Fitting a nanobody to a fibronectin type-III domain

The binder covers a patch of beta strands and adjoining loops on a fibronectin type-III domain-containing protein from Acidobacteriota. This surface mixes nonpolar side chains with threonines and charged residues.

Target sequence: MDELTPKQCEAIAQNHAIELRFTKPAGLTLEVWRREGDTTGWELIAATTRQRYVDRPTKPGQYYEYRTRAKKGEAVSDFSPSTVVYGK

Starting nanobody (VHH): QVQLQESGGGLVQPGGSLRLSCSASGSIFRVDGMGWYRQALGKQRELVANINYDGDTLYIDSVKGRFTISRDNAKNMVYLQMNSLKPEDTAVYFCNADIKLEDGDLEDDEYWGQGTQVTVSS

All structures and binding changes described here are computed predictions, not measurements. Numbering runs sequentially along each chain, without an antibody scheme. Each candidate makes mutations in the parent, the best binder so far, and they carry forward only if it improves on that parent.

What does Asp32Leu + Ala97Ile do, when Asp32 in CDR1 rests against target Thr49 and Ala97 in CDR3 has no lasting contact? Computed binding goes down. Leu32 only grazes Thr49, Ile97 adds no contact, and binder Asp98 loses its hydrogen bond to target Thr48. A new salt bridge from binder Asp56 to target Lys71 apparently does not compensate.

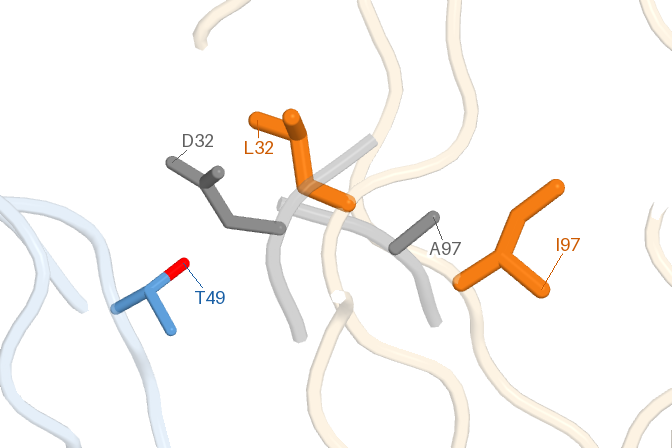
Asp32Leu + Ala97Ile near target Thr49, with old side chains gray, new ones orange and target residues blue. Each close-up shows one of several predicted models, with close polar atoms joined by dashes; the description keeps to bonds found in a majority of the models.

In CDR2, Asn50 lies against target Ala47, and Asp56 hydrogen-bonds to the backbone of target Gly73. How does Asn50Phe + Asp56Ser fare? It is a far poorer predicted binder, with no reliable placement. The ring may crowd Ala47, or serine may fall short of Gly73.

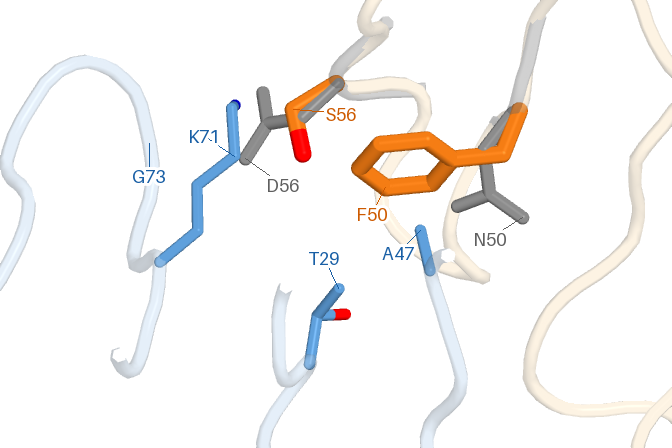
Asn50Phe + Asp56Ser overlaid on the parent's pose, near target Ala47 and Gly73.

Binder Asp32 touches target Thr49, while Asp98 in CDR3 hydrogen-bonds to target Thr48 and Thr49 and meets Arg50. What follows from Asp32His + Asp98Tyr? A large predicted loss follows, and the pose becomes uncertain. Both rings may fit badly where small acids sat, though their effects cannot be separated.

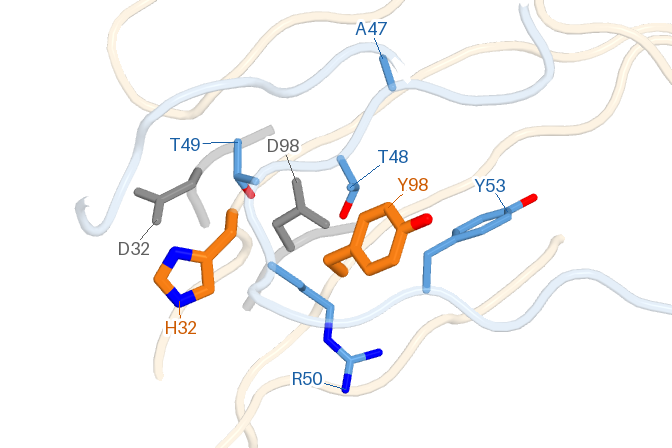
Asp32His + Asp98Tyr with target Thr48, Thr49 and Arg50.

Leu58 in CDR2 nestles among target Glu31, Leu44 and Lys71. Asp108 in CDR3 touches target Arg52, and its backbone hydrogen-bonds to Arg50. What about Leu58Ile + Asp108Ser? Computed binding falls steeply. Without a dependable pose, contacts cannot explain why, and neither mutation can be blamed alone.

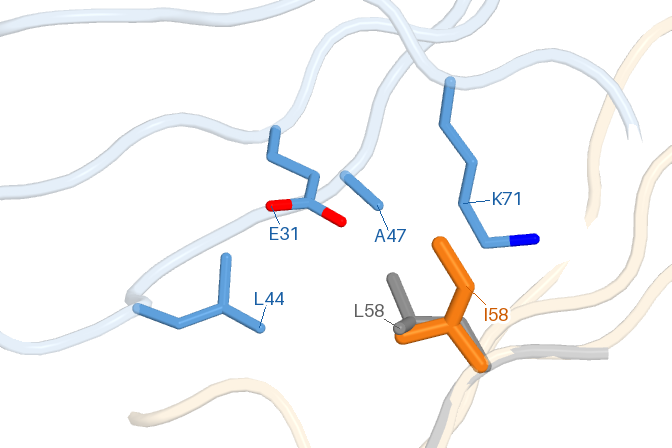
Leu58Ile overlaid on the parent's pose, among target Glu31, Leu44 and Lys71.

How does Leu58Lys fare in that same niche of target Glu31, Leu44 and Lys71? The predicted loss is large, and no clear pose emerges. Lysine could in principle pair with Glu31, but its charge probably sits poorly beside Leu44 and Lys71.

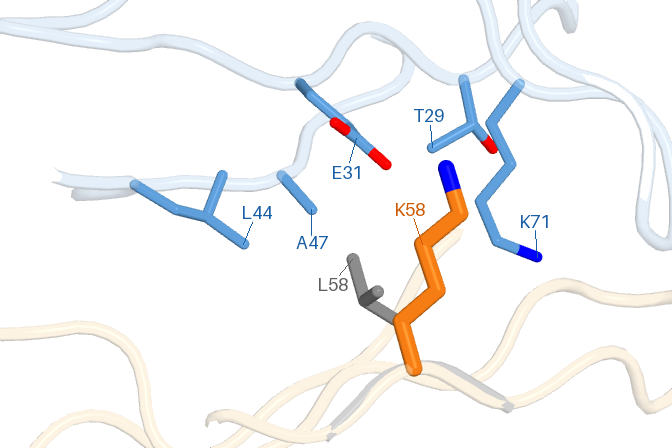
Leu58Lys overlaid on the parent's pose, near target Glu31, Leu44 and Lys71.

Leu106 in CDR3 makes no sustained contact with the target. What does Leu106Pro do? Computed binding goes up, and this candidate becomes the parent. Pro106 also stays off the target, but binder Asp98 gains a salt bridge to target Arg50 while losing its hydrogen bond to Thr48. Proline restricts the backbone and may hold the loop in a useful shape.

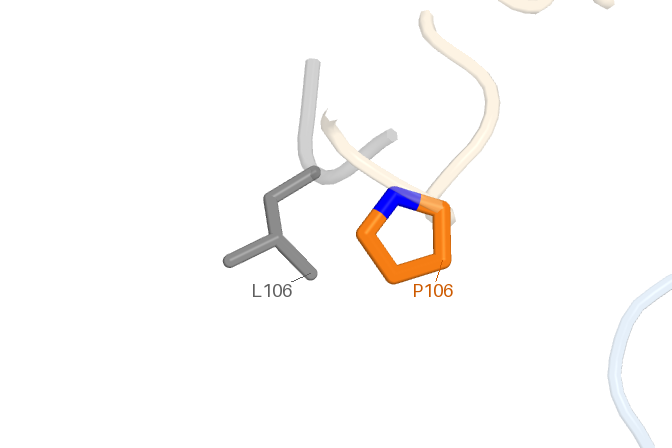
Leu106Pro, with the old binder overlaid on the new pose and no target residue close enough to draw.

Binder Asp56 hydrogen-bonds to target Gly73, and binder Asp98 now holds target Thr49 and Arg50. What comes of Asp56Tyr + Asp98Gly? This is a much poorer predicted binder that cannot be placed with confidence. Removing carboxylates from both loops probably strips away polar anchors.

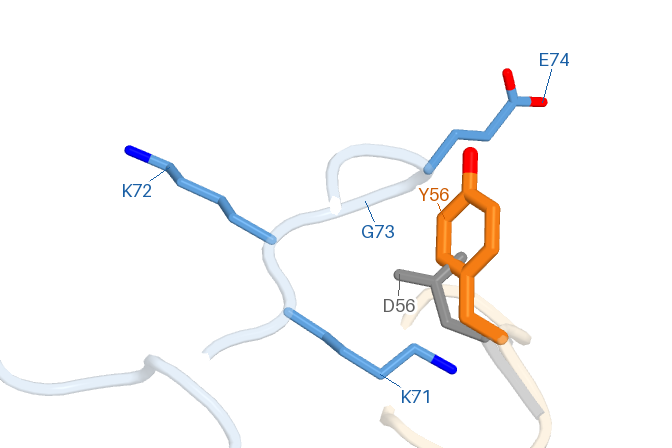
Asp56Tyr beside target Lys71, Lys72 and Gly73.

With binder Leu58 against target Glu31, Leu44 and Lys71, and binder Asp108 now hydrogen-bonded to target Thr49, what does Leu58Phe + Asp108Trp bring? It brings a large predicted loss and an unresolved pose. Either aromatic side chain may be too bulky for its site.

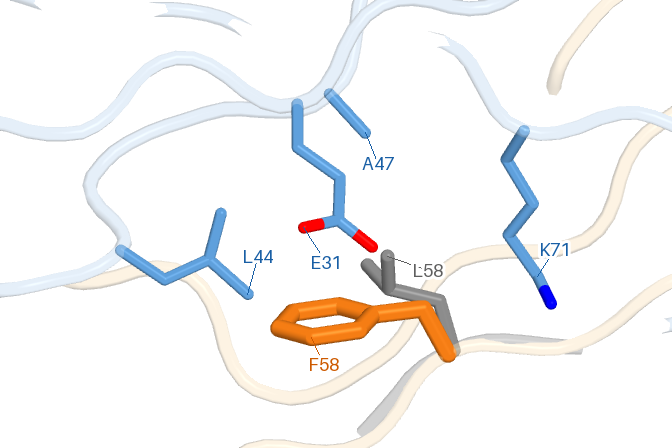
Leu58Phe overlaid on the parent's pose, among target Glu31, Leu44 and Lys71.

Binder Leu58 still has those neighbors, while Glu107 in CDR3 just brushes target Gln51. How does Leu58Ile + Glu107Gln compare? It is a better predicted binder, and both mutations are kept. Ile58 trades target Leu44 for Thr29, retaining Glu31 and Lys71, while Gln107 has no stable contact. Hydrogen bonds appear from binder Asn52 to target Thr29 and from the binder's Gly33 backbone to target Thr49, although some contacts elsewhere lapse. A reseating of the loops may explain the gain.

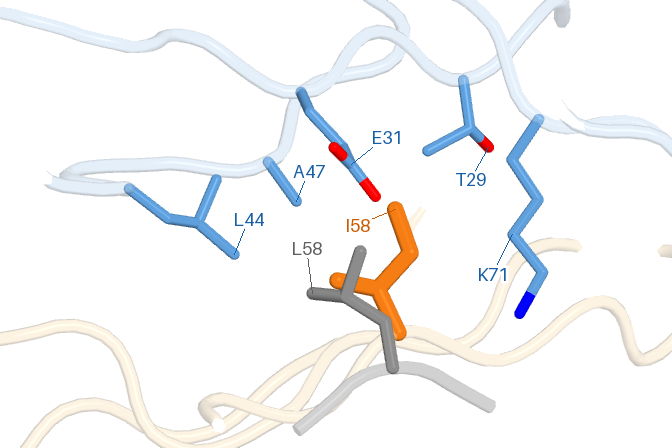
Leu58Ile with target Thr29, Glu31, Leu44 and Lys71.

What happens with Asn52Gln + Asp109Gln, when Asn52 in CDR2 hydrogen-bonds to target Thr29 and Asp109 in CDR3 skims target Arg50? Computed binding drops. Gln52 keeps the bond, and the Gln109 backbone bonds to Arg50, but binder Gly33 and Thr57 lose their backbone hydrogen bonds to target Thr49 and Lys71. Despite added framework contacts, the longer side chains may shift the binder unfavorably.

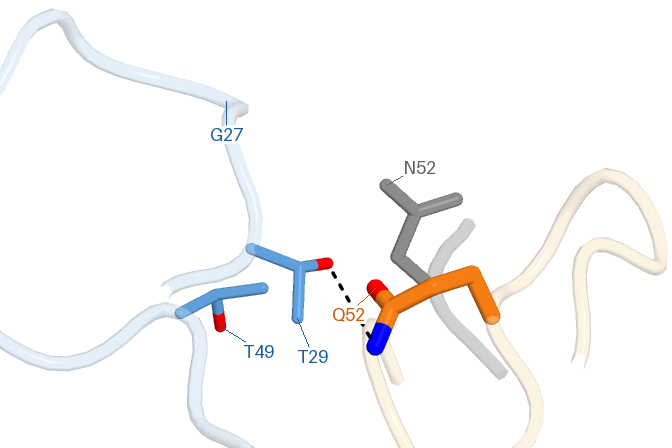
Asn52Gln near target Gly27, Thr29 and Thr49.

The backbone of Gly33 in CDR1 bonds to target Thr49, and binder Ile58 meets target Thr29, Glu31 and Lys71. What does Gly33Ala + Ile58Phe yield? The result is a large predicted loss. Phe58 keeps those neighbors and adds target Ala47, but Ala33 loses the hydrogen bond and binder Asp56 leaves target Lys72. Extra bulk at either position may displace the loops.

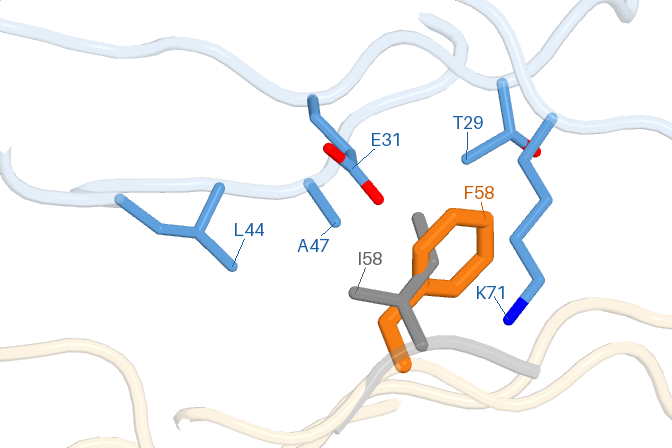
Ile58Phe among target Thr29, Glu31, Ala47 and Lys71.

What if Asn52Tyr alone replaces the binder amide that hydrogen-bonds to target Thr29? Computed binding goes down sharply, leaving no trustworthy pose. The site probably suits a short polar group and lacks room for a ring.

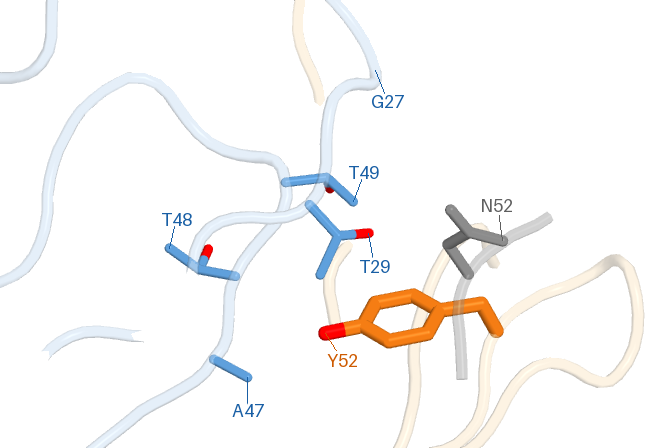
Asn52Tyr near target Gly27, Thr29 and Thr49.

Binder Asn50 sits against target Ala47. How does Asn50Asp fare? It is a far poorer predicted binder, with no settled placement. Since size hardly changes, the likely cost is burying a charge against a nonpolar side chain.

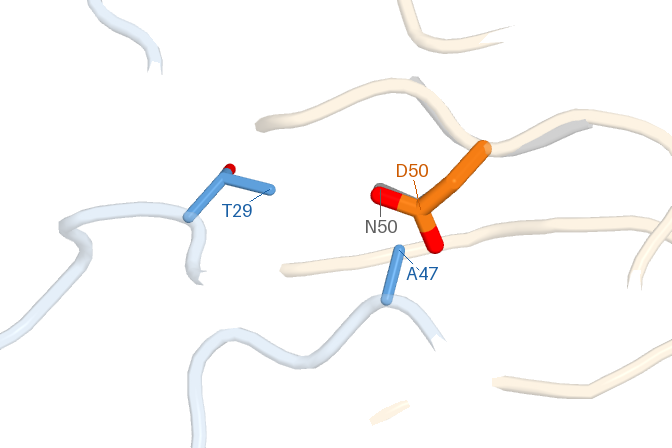
Asn50Asp overlaid on the parent's pose, beside target Thr29 and Ala47.

In CDR3, Asp108 and Glu110 both lean on target Arg50, with Glu110 forming a salt bridge. What does Asp108Tyr + Glu110Trp do? Computed binding falls a long way. Trp110 lies against target Arg50 and Tyr53, but the bridge is gone and Tyr108 finds no lasting partner. Aromatic contact seems a poor substitute for charge pairing here.

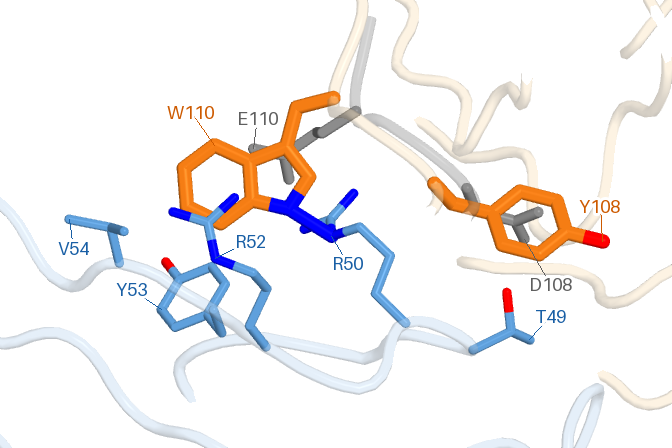
Asp108Tyr + Glu110Trp with target Arg50, Arg52 and Tyr53.

Binder Asp109 only grazes target Arg50. What is the effect of Asp109Gly? There is a predicted loss. Gly109 makes no regular contact, but so small a difference explains little. Glycine may loosen the loop, or the negative charge may matter near the target's arginines.

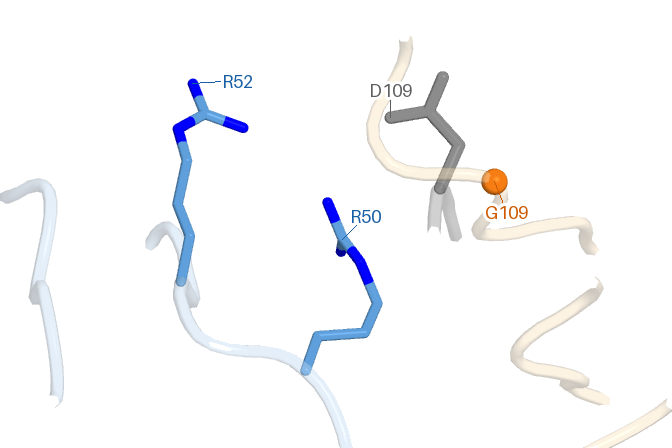
Asp109Gly near target Arg50 and Arg52.

Binder Gly33 has its backbone bond to target Thr49, and binder Glu110 its salt bridge to target Arg50. Where does Gly33Asp + Glu110Val lead? It gives a poorer predicted binder. Asp33 touches Thr49 and hydrogen-bonds to target Thr29, which binder Asn52 and Ile58 release. Val110 meets Arg50 without pairing charges. A new bridge from binder Asp32 to that arginine apparently cannot offset these changes.

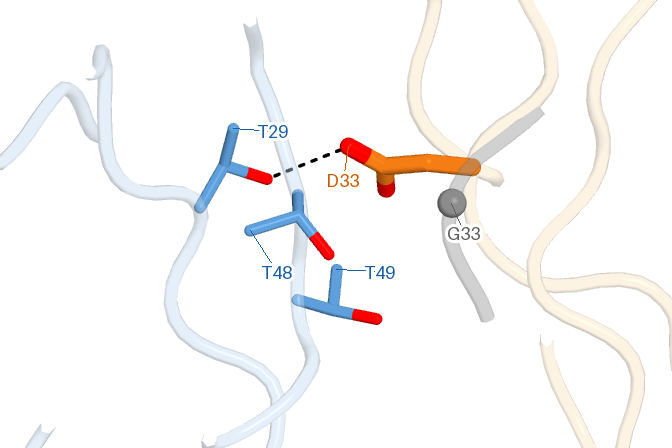
Gly33Asp with target Thr29, Thr48 and Thr49.

Binder Gln107 has no regular partner, and binder Asp108 rests on target Arg50. What results from Gln107Asp + Asp108Ser? A predicted gain makes this the new parent. Asp107 lies against target Arg50 and Gln51 and hydrogen-bonds to the Gln51 backbone, while Ser108 retains the Arg50 contact. Moving the acid along the loop may position it better, though neither mutation is tested alone.

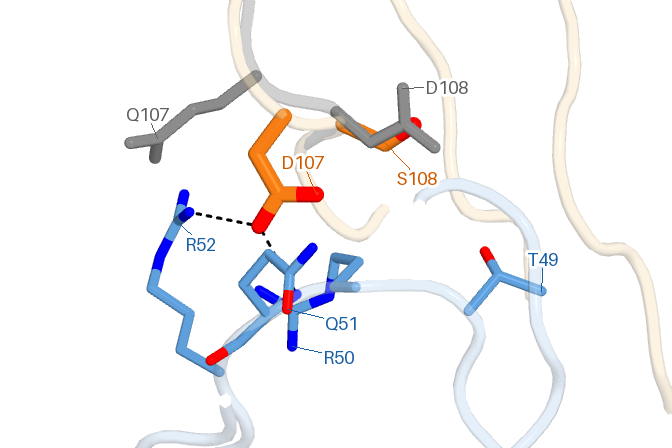
Gln107Asp + Asp108Ser beside target Arg50, Gln51 and Arg52.

Binder Asp98 and Glu110 both form salt bridges with target Arg50, and Asp98 also hydrogen-bonds to target Thr49. How does Asp98Tyr + Glu110Ala turn out? The predicted loss is large. Tyr98 rests against target Thr48 and Arg50, Ala110 scarcely reaches Arg50, and CDR2 loses contacts with target Thr29 and Lys71. Losing the polar anchors probably unsettles the wider interface.

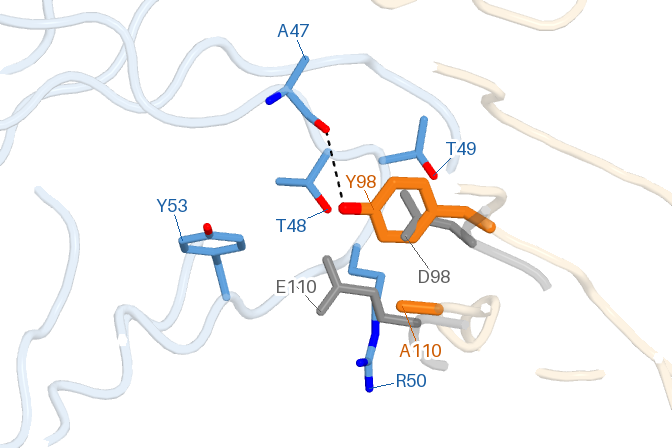
Asp98Tyr + Glu110Ala with target Thr48, Thr49 and Arg50.

The best design overall carries Leu58Ile + Leu106Pro + Glu107Asp + Asp108Ser relative to the start and is a far better predicted binder. It includes Leu58Ile + Asp108Ser, the pair that gives a large predicted loss in the starting design, so the surrounding sequence appears to matter.

Final sequence: QVQLQESGGGLVQPGGSLRLSCSASGSIFRVDGMGWYRQALGKQRELVANINYDGDTIYIDSVKGRFTISRDNAKNMVYLQMNSLKPEDTAVYFCNADIKLEDGDPDSDEYWGQGTQVTVSS

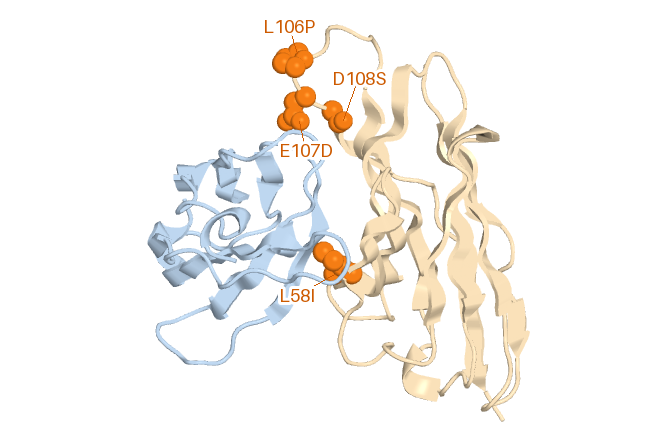
The final complex, with the target pale blue, the binder pale orange and side chains that differ from the start as orange spheres.

The predictions favor an acidic CDR3 facing the target from Thr49 to Arg52. Binder Asp98 and Glu110 pair with target Arg50, binder Asp109 pairs with target Arg52, and binder Asp107 bonds to the target's Gln51 backbone. Proline at binder position 106 seems to help indirectly, and a small serine is accommodated at 108.

Over the target's nonpolar strand, the favored design keeps framework Tyr37 and Leu47 against target Ala46 and Ala47, with neutral binder Asn50 alongside. The rest of CDR2 does best with compact side chains: Asn52 for hydrogen bonds to target Gly27 and Thr29, Asp56 for the backbone of target Gly73, and an aliphatic residue at 58. In the binder, the predictions argue against an acid at 50, tyrosine at 52, lysine at 58 and glycine at 109. On the evidence of paired mutations, they also discourage rings at 50, 58 and 108, enlarging Gly33, and giving up the acids at 98 and 110.